Our target is NrdH-redoxin, and this is its sequence: MTIYTSPSCTNCQALKAYLKNKGIDFKEIDVSIDQDAFSKVVIKTKKMELPIIEYKDKYLVGFNINEIEKLYE

Here is the starting binder, a nanobody, numbered sequentially along the chain: QVKLQQSGGGLVQPGGSLRLSCAASESITTRSIRGWYRQAPGNQRELVATITSRGTTYYADSVKGRFTISRDNAKNTVYLQMNNLEPGDTAVYYCNLALIPREEPMTQYWGQGTQVTVSS

Computed backbone of the complex, before any changes:
């Protein structure tokens, strides 16, 4: 699981806390540092919004627990 | 407040070309992404091309090979060259500036929009 975040993004910090509490491993990309990575992923999501979750070629935008749980089906 | 002023657009026949311009009111040199979105009637606004502050470009599959985003930093302007236009490219096109600072939330600025119509 790869997540796209920024340090000042409240929902990004909530997402990280949720994933850590569930014991879900993730790679974090800080989009304030890596604008190329952000540009590449937002072409897929069609909008510049955070956080972004990438898992097995699926993309979720925002922090929604129900949608996150569907990724593990 | 950054203002984005668009120019270009209009009516063109299939296979034609147009060039869109988007001038920013300020110099933006770091921690930013400039882009072009489009919105056809009944659809969500969708990102079609981006250029980073380092000059790297990305394109939606639907426009790859036909559209080229470029910039002129001396003029604070980004361009979208649109070649081999198809009726499916008909939309209102918006330029976008995303500022991505480390210590503040991401801020986006939008141009006023310009109509591109591709029809015989």

Every structure and binding effect here is a computational prediction, not a laboratory measurement.

Our first trial is I33Q with I100D, and the binder is predicted to hold the target far more loosely than the starting design does. The binder's I33, in CDR1, lies against target Q35, F38 and M48, and its I100, in CDR3, against target V31, S32 and F38. The variant cannot be placed reliably, perhaps because polar groups suit this largely oily patch poorly.

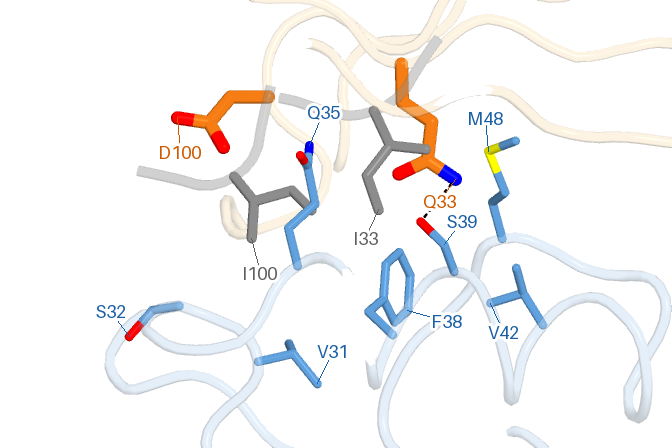
I33Q and I100D near target V31, F38 and M48, with old side chains gray, new ones orange and target residues blue. In every panel, a dashed line is a polar contact in that particular model; the text counts only contacts that most of the models share.

Next come N96F and P105Y, in CDR3. Judged against the current lead, still our starting design, they greatly diminish predicted binding. The original residues only graze target M48 and S8, respectively. Bulky rings might crowd the interface or reshape the loop, but without a dependable model of the complex we cannot tell.

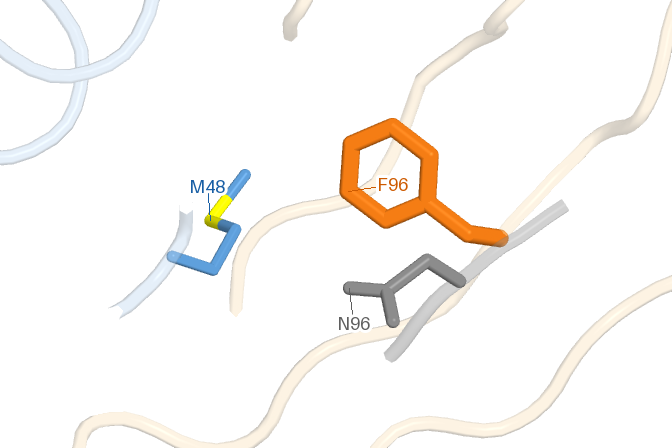
N96F beside target M48.

In the M106I variant, the predicted hold on the target is essentially unchanged. This CDR3 side chain stays against target F38 while trading target M48 for L50, and binder T50 gains a hydrogen bond to target S39. Either of these sizeable hydrophobic residues seems to serve, and we keep methionine.

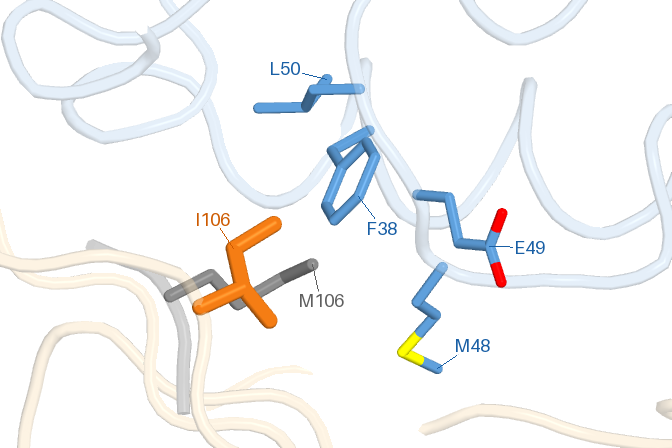
M106I among target F38, M48 and L50.

Now take R54L, M106V and Q108Y, which together probably make a weaker binder than the current lead. In CDR2, leucine cannot replace R54's salt bridge to target D36. The short valine loses target F38 and M48, while tyrosine preserves Q108's hydrogen bond to the target's M48 backbone. Either loss could explain the decline.

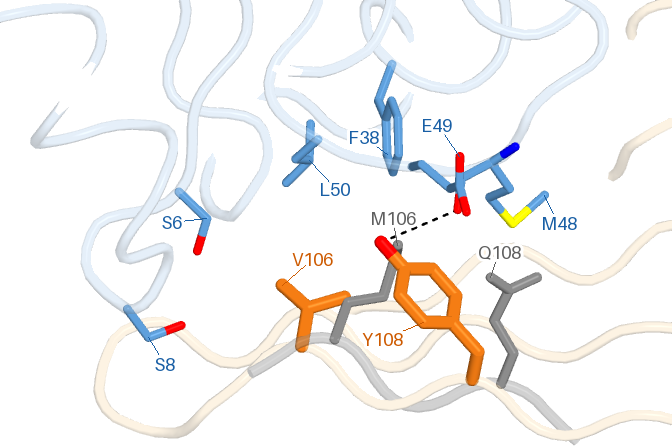
M106V and Q108Y near target F38, M48 and L50.

For N96T with P101G, predicted affinity shows no real departure from the current lead. Threonine settles against target M48, and glycine, like proline, only skims target S8 and S32. Binder R102 gains a backbone hydrogen bond to target S8, but binder Q108 loses its bond to target M48. These shifts may cancel, and neither mutation is kept.

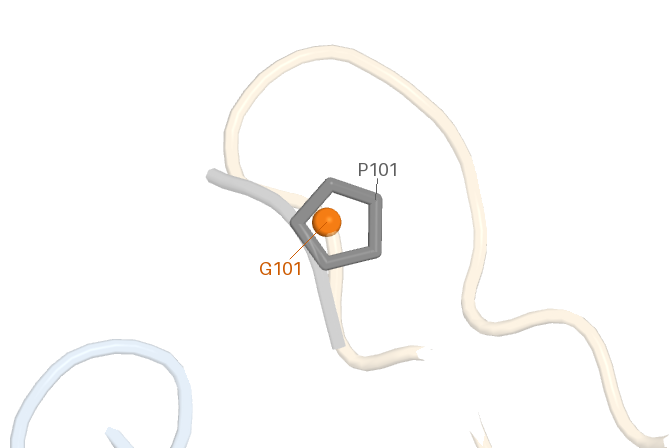
P101G, with no target residue close enough to be drawn.

With Y58M, R102S and P105Q, we expect much looser binding. In CDR2, methionine keeps tyrosine's contacts with target S39, K40 and I43, but misses D36. In CDR3, serine gives up arginine's contact with target I33 and bonds to target S8 through the backbone, while glutamine finds no lasting partner. Losing the proline could also loosen the loop, so the cause remains open.

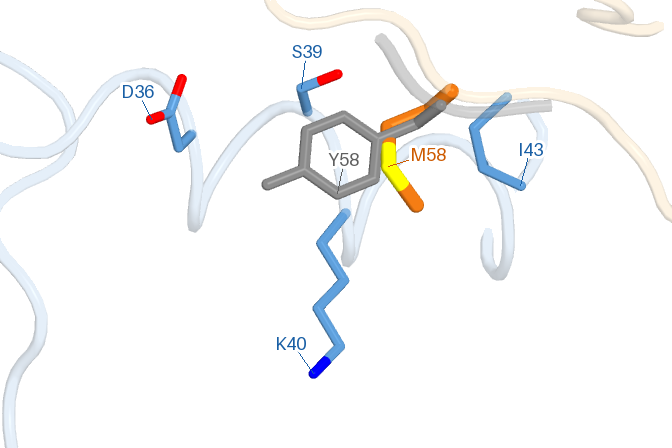
Y58M near target D36, S39, K40 and I43.

Judged against the current lead, I33V improves predicted binding. Valine keeps target Q35 and M48 and exchanges target F38 for S39. Nearby, binder T50 gains hydrogen bonds to target S39, including its backbone, although binder Y58 leaves target D36. A slightly smaller side chain that is still hydrophobic may let the target's helix sit more comfortably. This variant becomes the current lead.

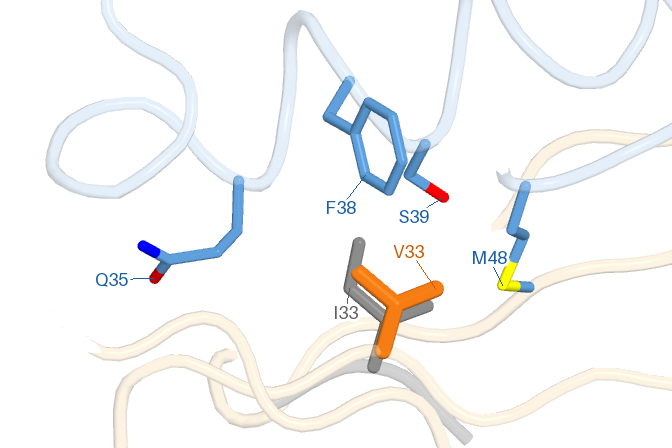
I33V among target Q35, F38, S39 and M48.

Add T50S, I100N and M106V, and the modelled hold on the target is far weaker. In the current lead, binder T50 bonds to target S39, and binder I100 and M106 both rest against target F38. The variant has no trustworthy bound arrangement. Each mutation removes nonpolar surface, so thinner cover over target F38 is one plausible explanation.

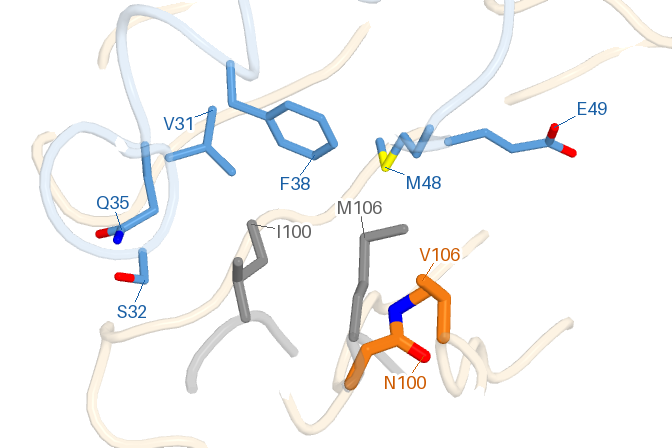
I100N and M106V near target V31, F38 and M48, with the variant laid onto the earlier design's pose.

Versus the current lead, the variant with S53R and R102N is probably the weaker binder. Binder R102 now forms a salt bridge with target D30, which the shorter, neutral asparagine cannot make. The new arginine in CDR2 finds no stable partner, and its neighbors T52 and R54 lose their bonds to target D36. Leaving both target aspartates less well paired is a likely cost.

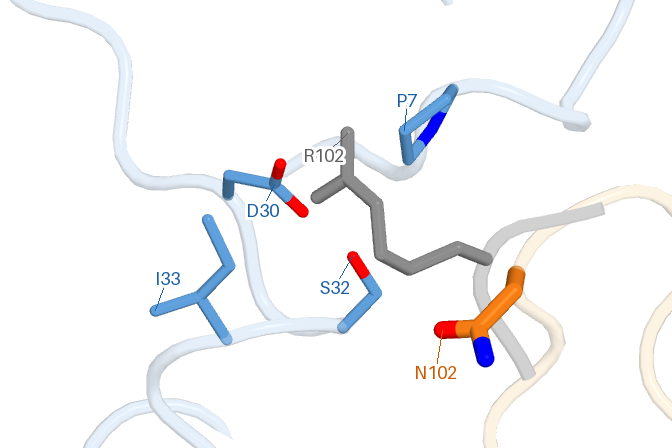
R102N near target P7, D30, S32 and I33.

For T30K with Y58N, predicted affinity improves. Position 30, in CDR1, makes no consistent contact as either threonine or lysine. Asparagine at 58 retains contact with target S39, K40 and I43 and adds a hydrogen bond to S39, while binder T50 gives up one of its own to that serine. The compact amide is an appealing explanation, but it is never tested alone. Both mutations join the current lead.

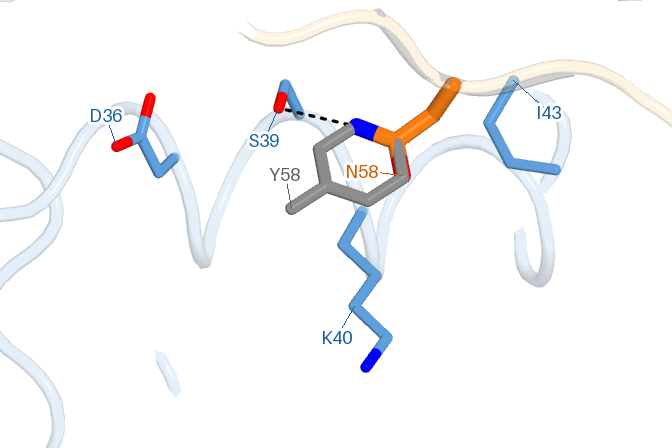
Y58N near target D36, S39, K40 and I43.

Turning to N58E with R102N, this binder is expected to bind far more loosely. Glutamate loses asparagine's hydrogen bond to target S39 and its contact with target I43. The mutation at 102 again removes the salt bridge to target D30, and binder V33 slips off target Q35 and S39. Both mutations make the binder more negative, which may be unwelcome near the target's aspartates.

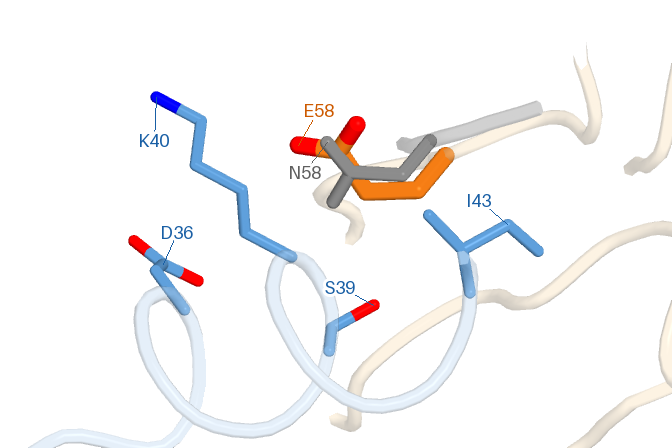
N58E near target D36, S39, K40 and I43.

R34P, in CDR1, diminishes predicted binding relative to the current lead. Both arginine and proline only brush target M48, so look at the neighbors. Binder R31 loses its hydrogen bond to the target's S32 backbone, and binder V33 loses target S39. Despite some new contacts elsewhere, proline's constrained backbone may misalign this stretch.

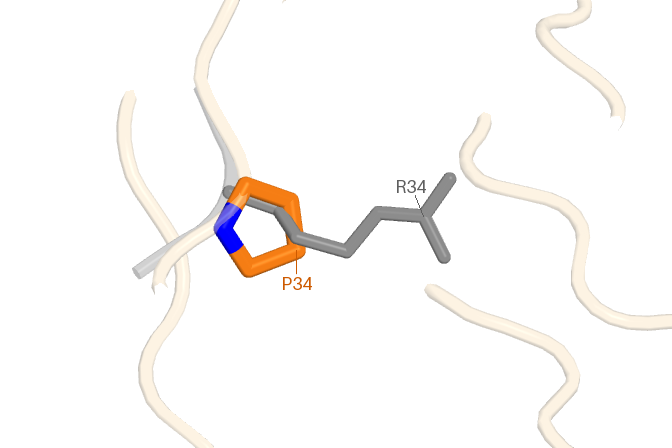
R34P, with no target residue near enough to appear.

In the variant with Y59K and I100A, the predicted hold is much weaker. Position 59, in CDR2, stays at the fringe of target I43 either way. Alanine, however, loses isoleucine's contacts with target V31, S32 and F38, and binder T52 comes away from target D36. I suspect the vacated hydrophobic space, though the lysine could contribute.

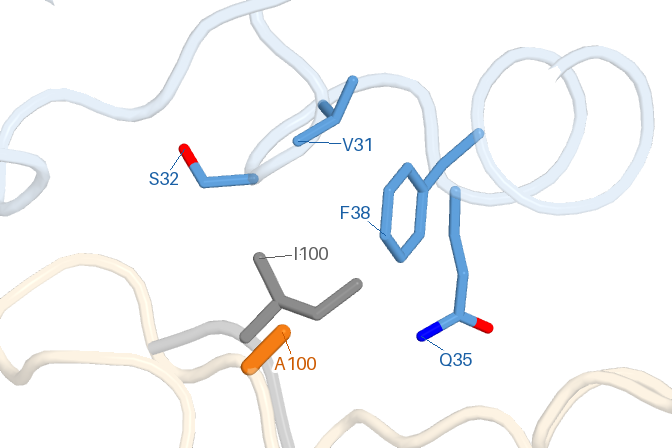
I100A near target V31, S32 and F38.

Now E103D, E104R and T107I, all in CDR3, which probably give a stronger binder than the current lead. Position 103 still grazes target S8, position 104 keeps its backbone hydrogen bond to that serine, and position 107 still has no regular partner. Binder M106 does regain target M48. The contacts explain little, although loop shape or a more positive charge might matter. We carry all three forward.

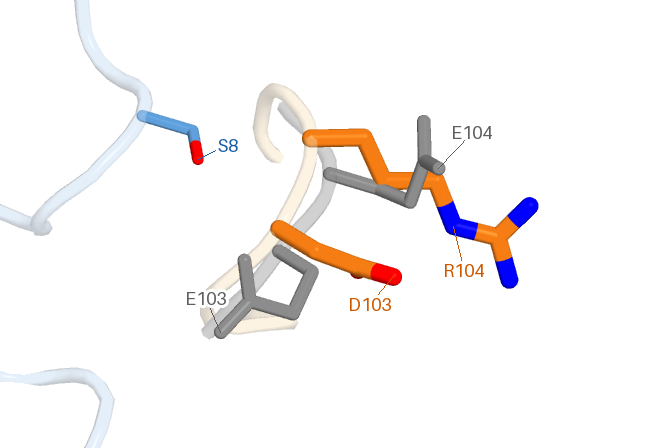
E104R and E103D beside target S8.

For R104P, predicted affinity declines from the current lead. The backbone hydrogen bond to target S8 survives, and neighboring binder residues gain contacts there. But binder R102 loses its hydrogen bond to target S32 and its contact with target I33. Proline may be redirecting the loop, and it also removes a positive charge.

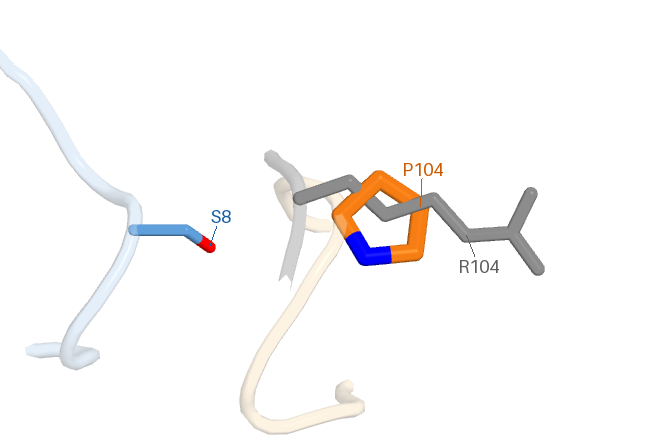
R104P beside target S8.

With N58D, N96Y and A98F, the binder is modelled as binding much more loosely. Aspartate keeps the hydrogen bond to target S39 but, like glutamate, loses target I43. Both new CDR3 rings press against target M48, while the binder's framework Y37 loses target K47 and its hydrogen bond to the target's M48 backbone. The added bulk may be displacing useful contacts.

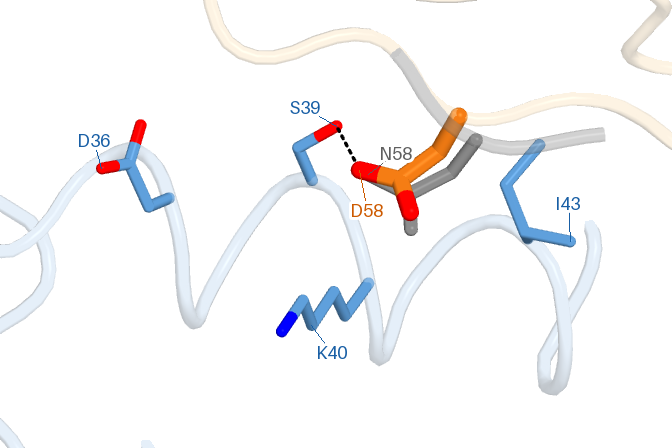
N58D near target D36, S39, K40 and I43.

Judged against the current lead, T29S, T56V and I107T bring no appreciable change in predicted binding. Positions 29 and 107 have no persistent contacts before or after. In CDR2, valine still leans on target D36 but lacks threonine's hydroxyl and its hydrogen bond, while binder M106 loses target M48. Those contacts appear dispensable here, and the current lead stays.

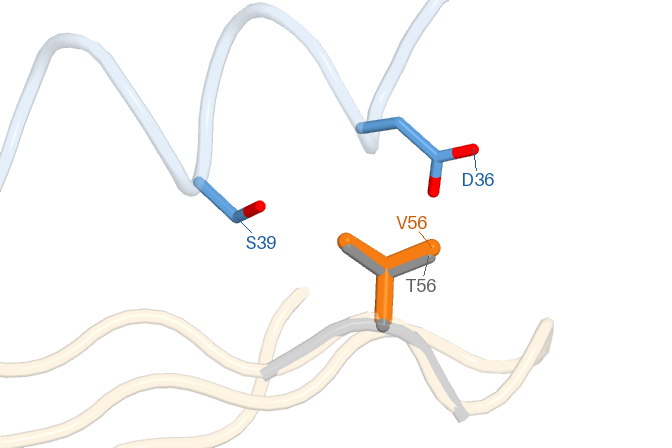
T56V near target D36 and S39.

In the variant with R31I and N96T, the expected hold is far weaker. Isoleucine, in CDR1, touches target S32 and Q35 but loses arginine's hydrogen bond to the S32 backbone. Threonine again meets target M48, which binder M106 and Q108 both lose. Since N96T appeared in an earlier neutral pair, suspicion falls on R31I, though the background differs.

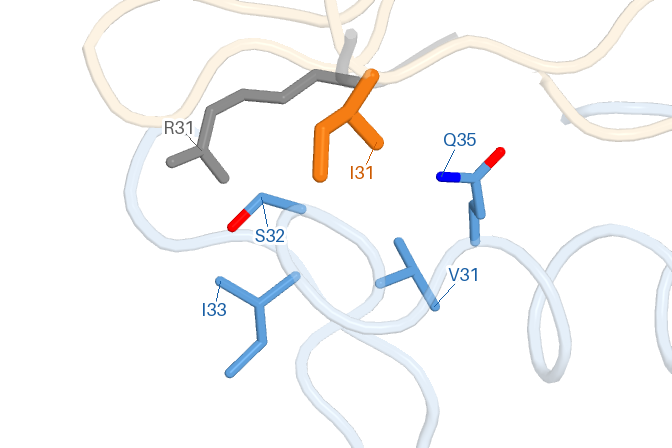
R31I near target V31, S32, I33 and Q35.

Our best design, then, carries T30K, I33V, Y58N, E103D, E104R and T107I, and is predicted to bind far better than the start. Here is its sequence: QVKLQQSGGGLVQPGGSLRLSCAASESITKRSVRGWYRQAPGNQRELVATITSRGTTNYADSVKGRFTISRDNAKNTVYLQMNNLEPGDTAVYYCNLALIPRDRPMIQYWGQGTQVTVSS

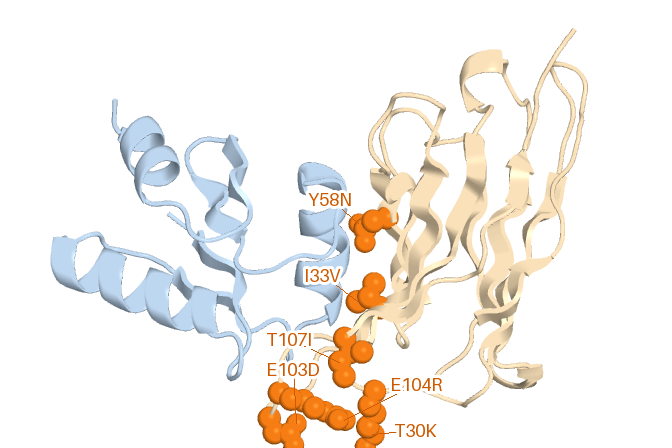
The whole final complex, with the target pale blue, the binder pale orange and side chains that differ from the start as orange spheres.

So what does this target want? Around its F38 and M48, the predictions favor well-fitted hydrophobic side chains on the binder: valine at 33, isoleucine at 100, and methionine or isoleucine at 106. The binder's framework also contributes, with L47 against target V42, I43 and M48, E46 paired with target K46, and Y37 bonded to the target's M48 backbone, although those positions are never varied.

Around that patch, the predictions favor polar partners. Binder R102 and R54 pair with target D30 and D36, and R31 reaches the target's S32 backbone. Binder T52 bonds to target D36, while T50 and a neutral asparagine at 58 meet target S39. In CDR3, binder R104 and Q108 make hydrogen bonds to target S8 and M48, respectively.

The predictions argue against proline at binder positions 34 and 104. More tentatively, because these mutations come in combinations, they also disfavor small or polar residues at 100, valine at 106, acids at 58, aromatic rings at 96 and 98, and giving up the arginines at 31, 54 and 102.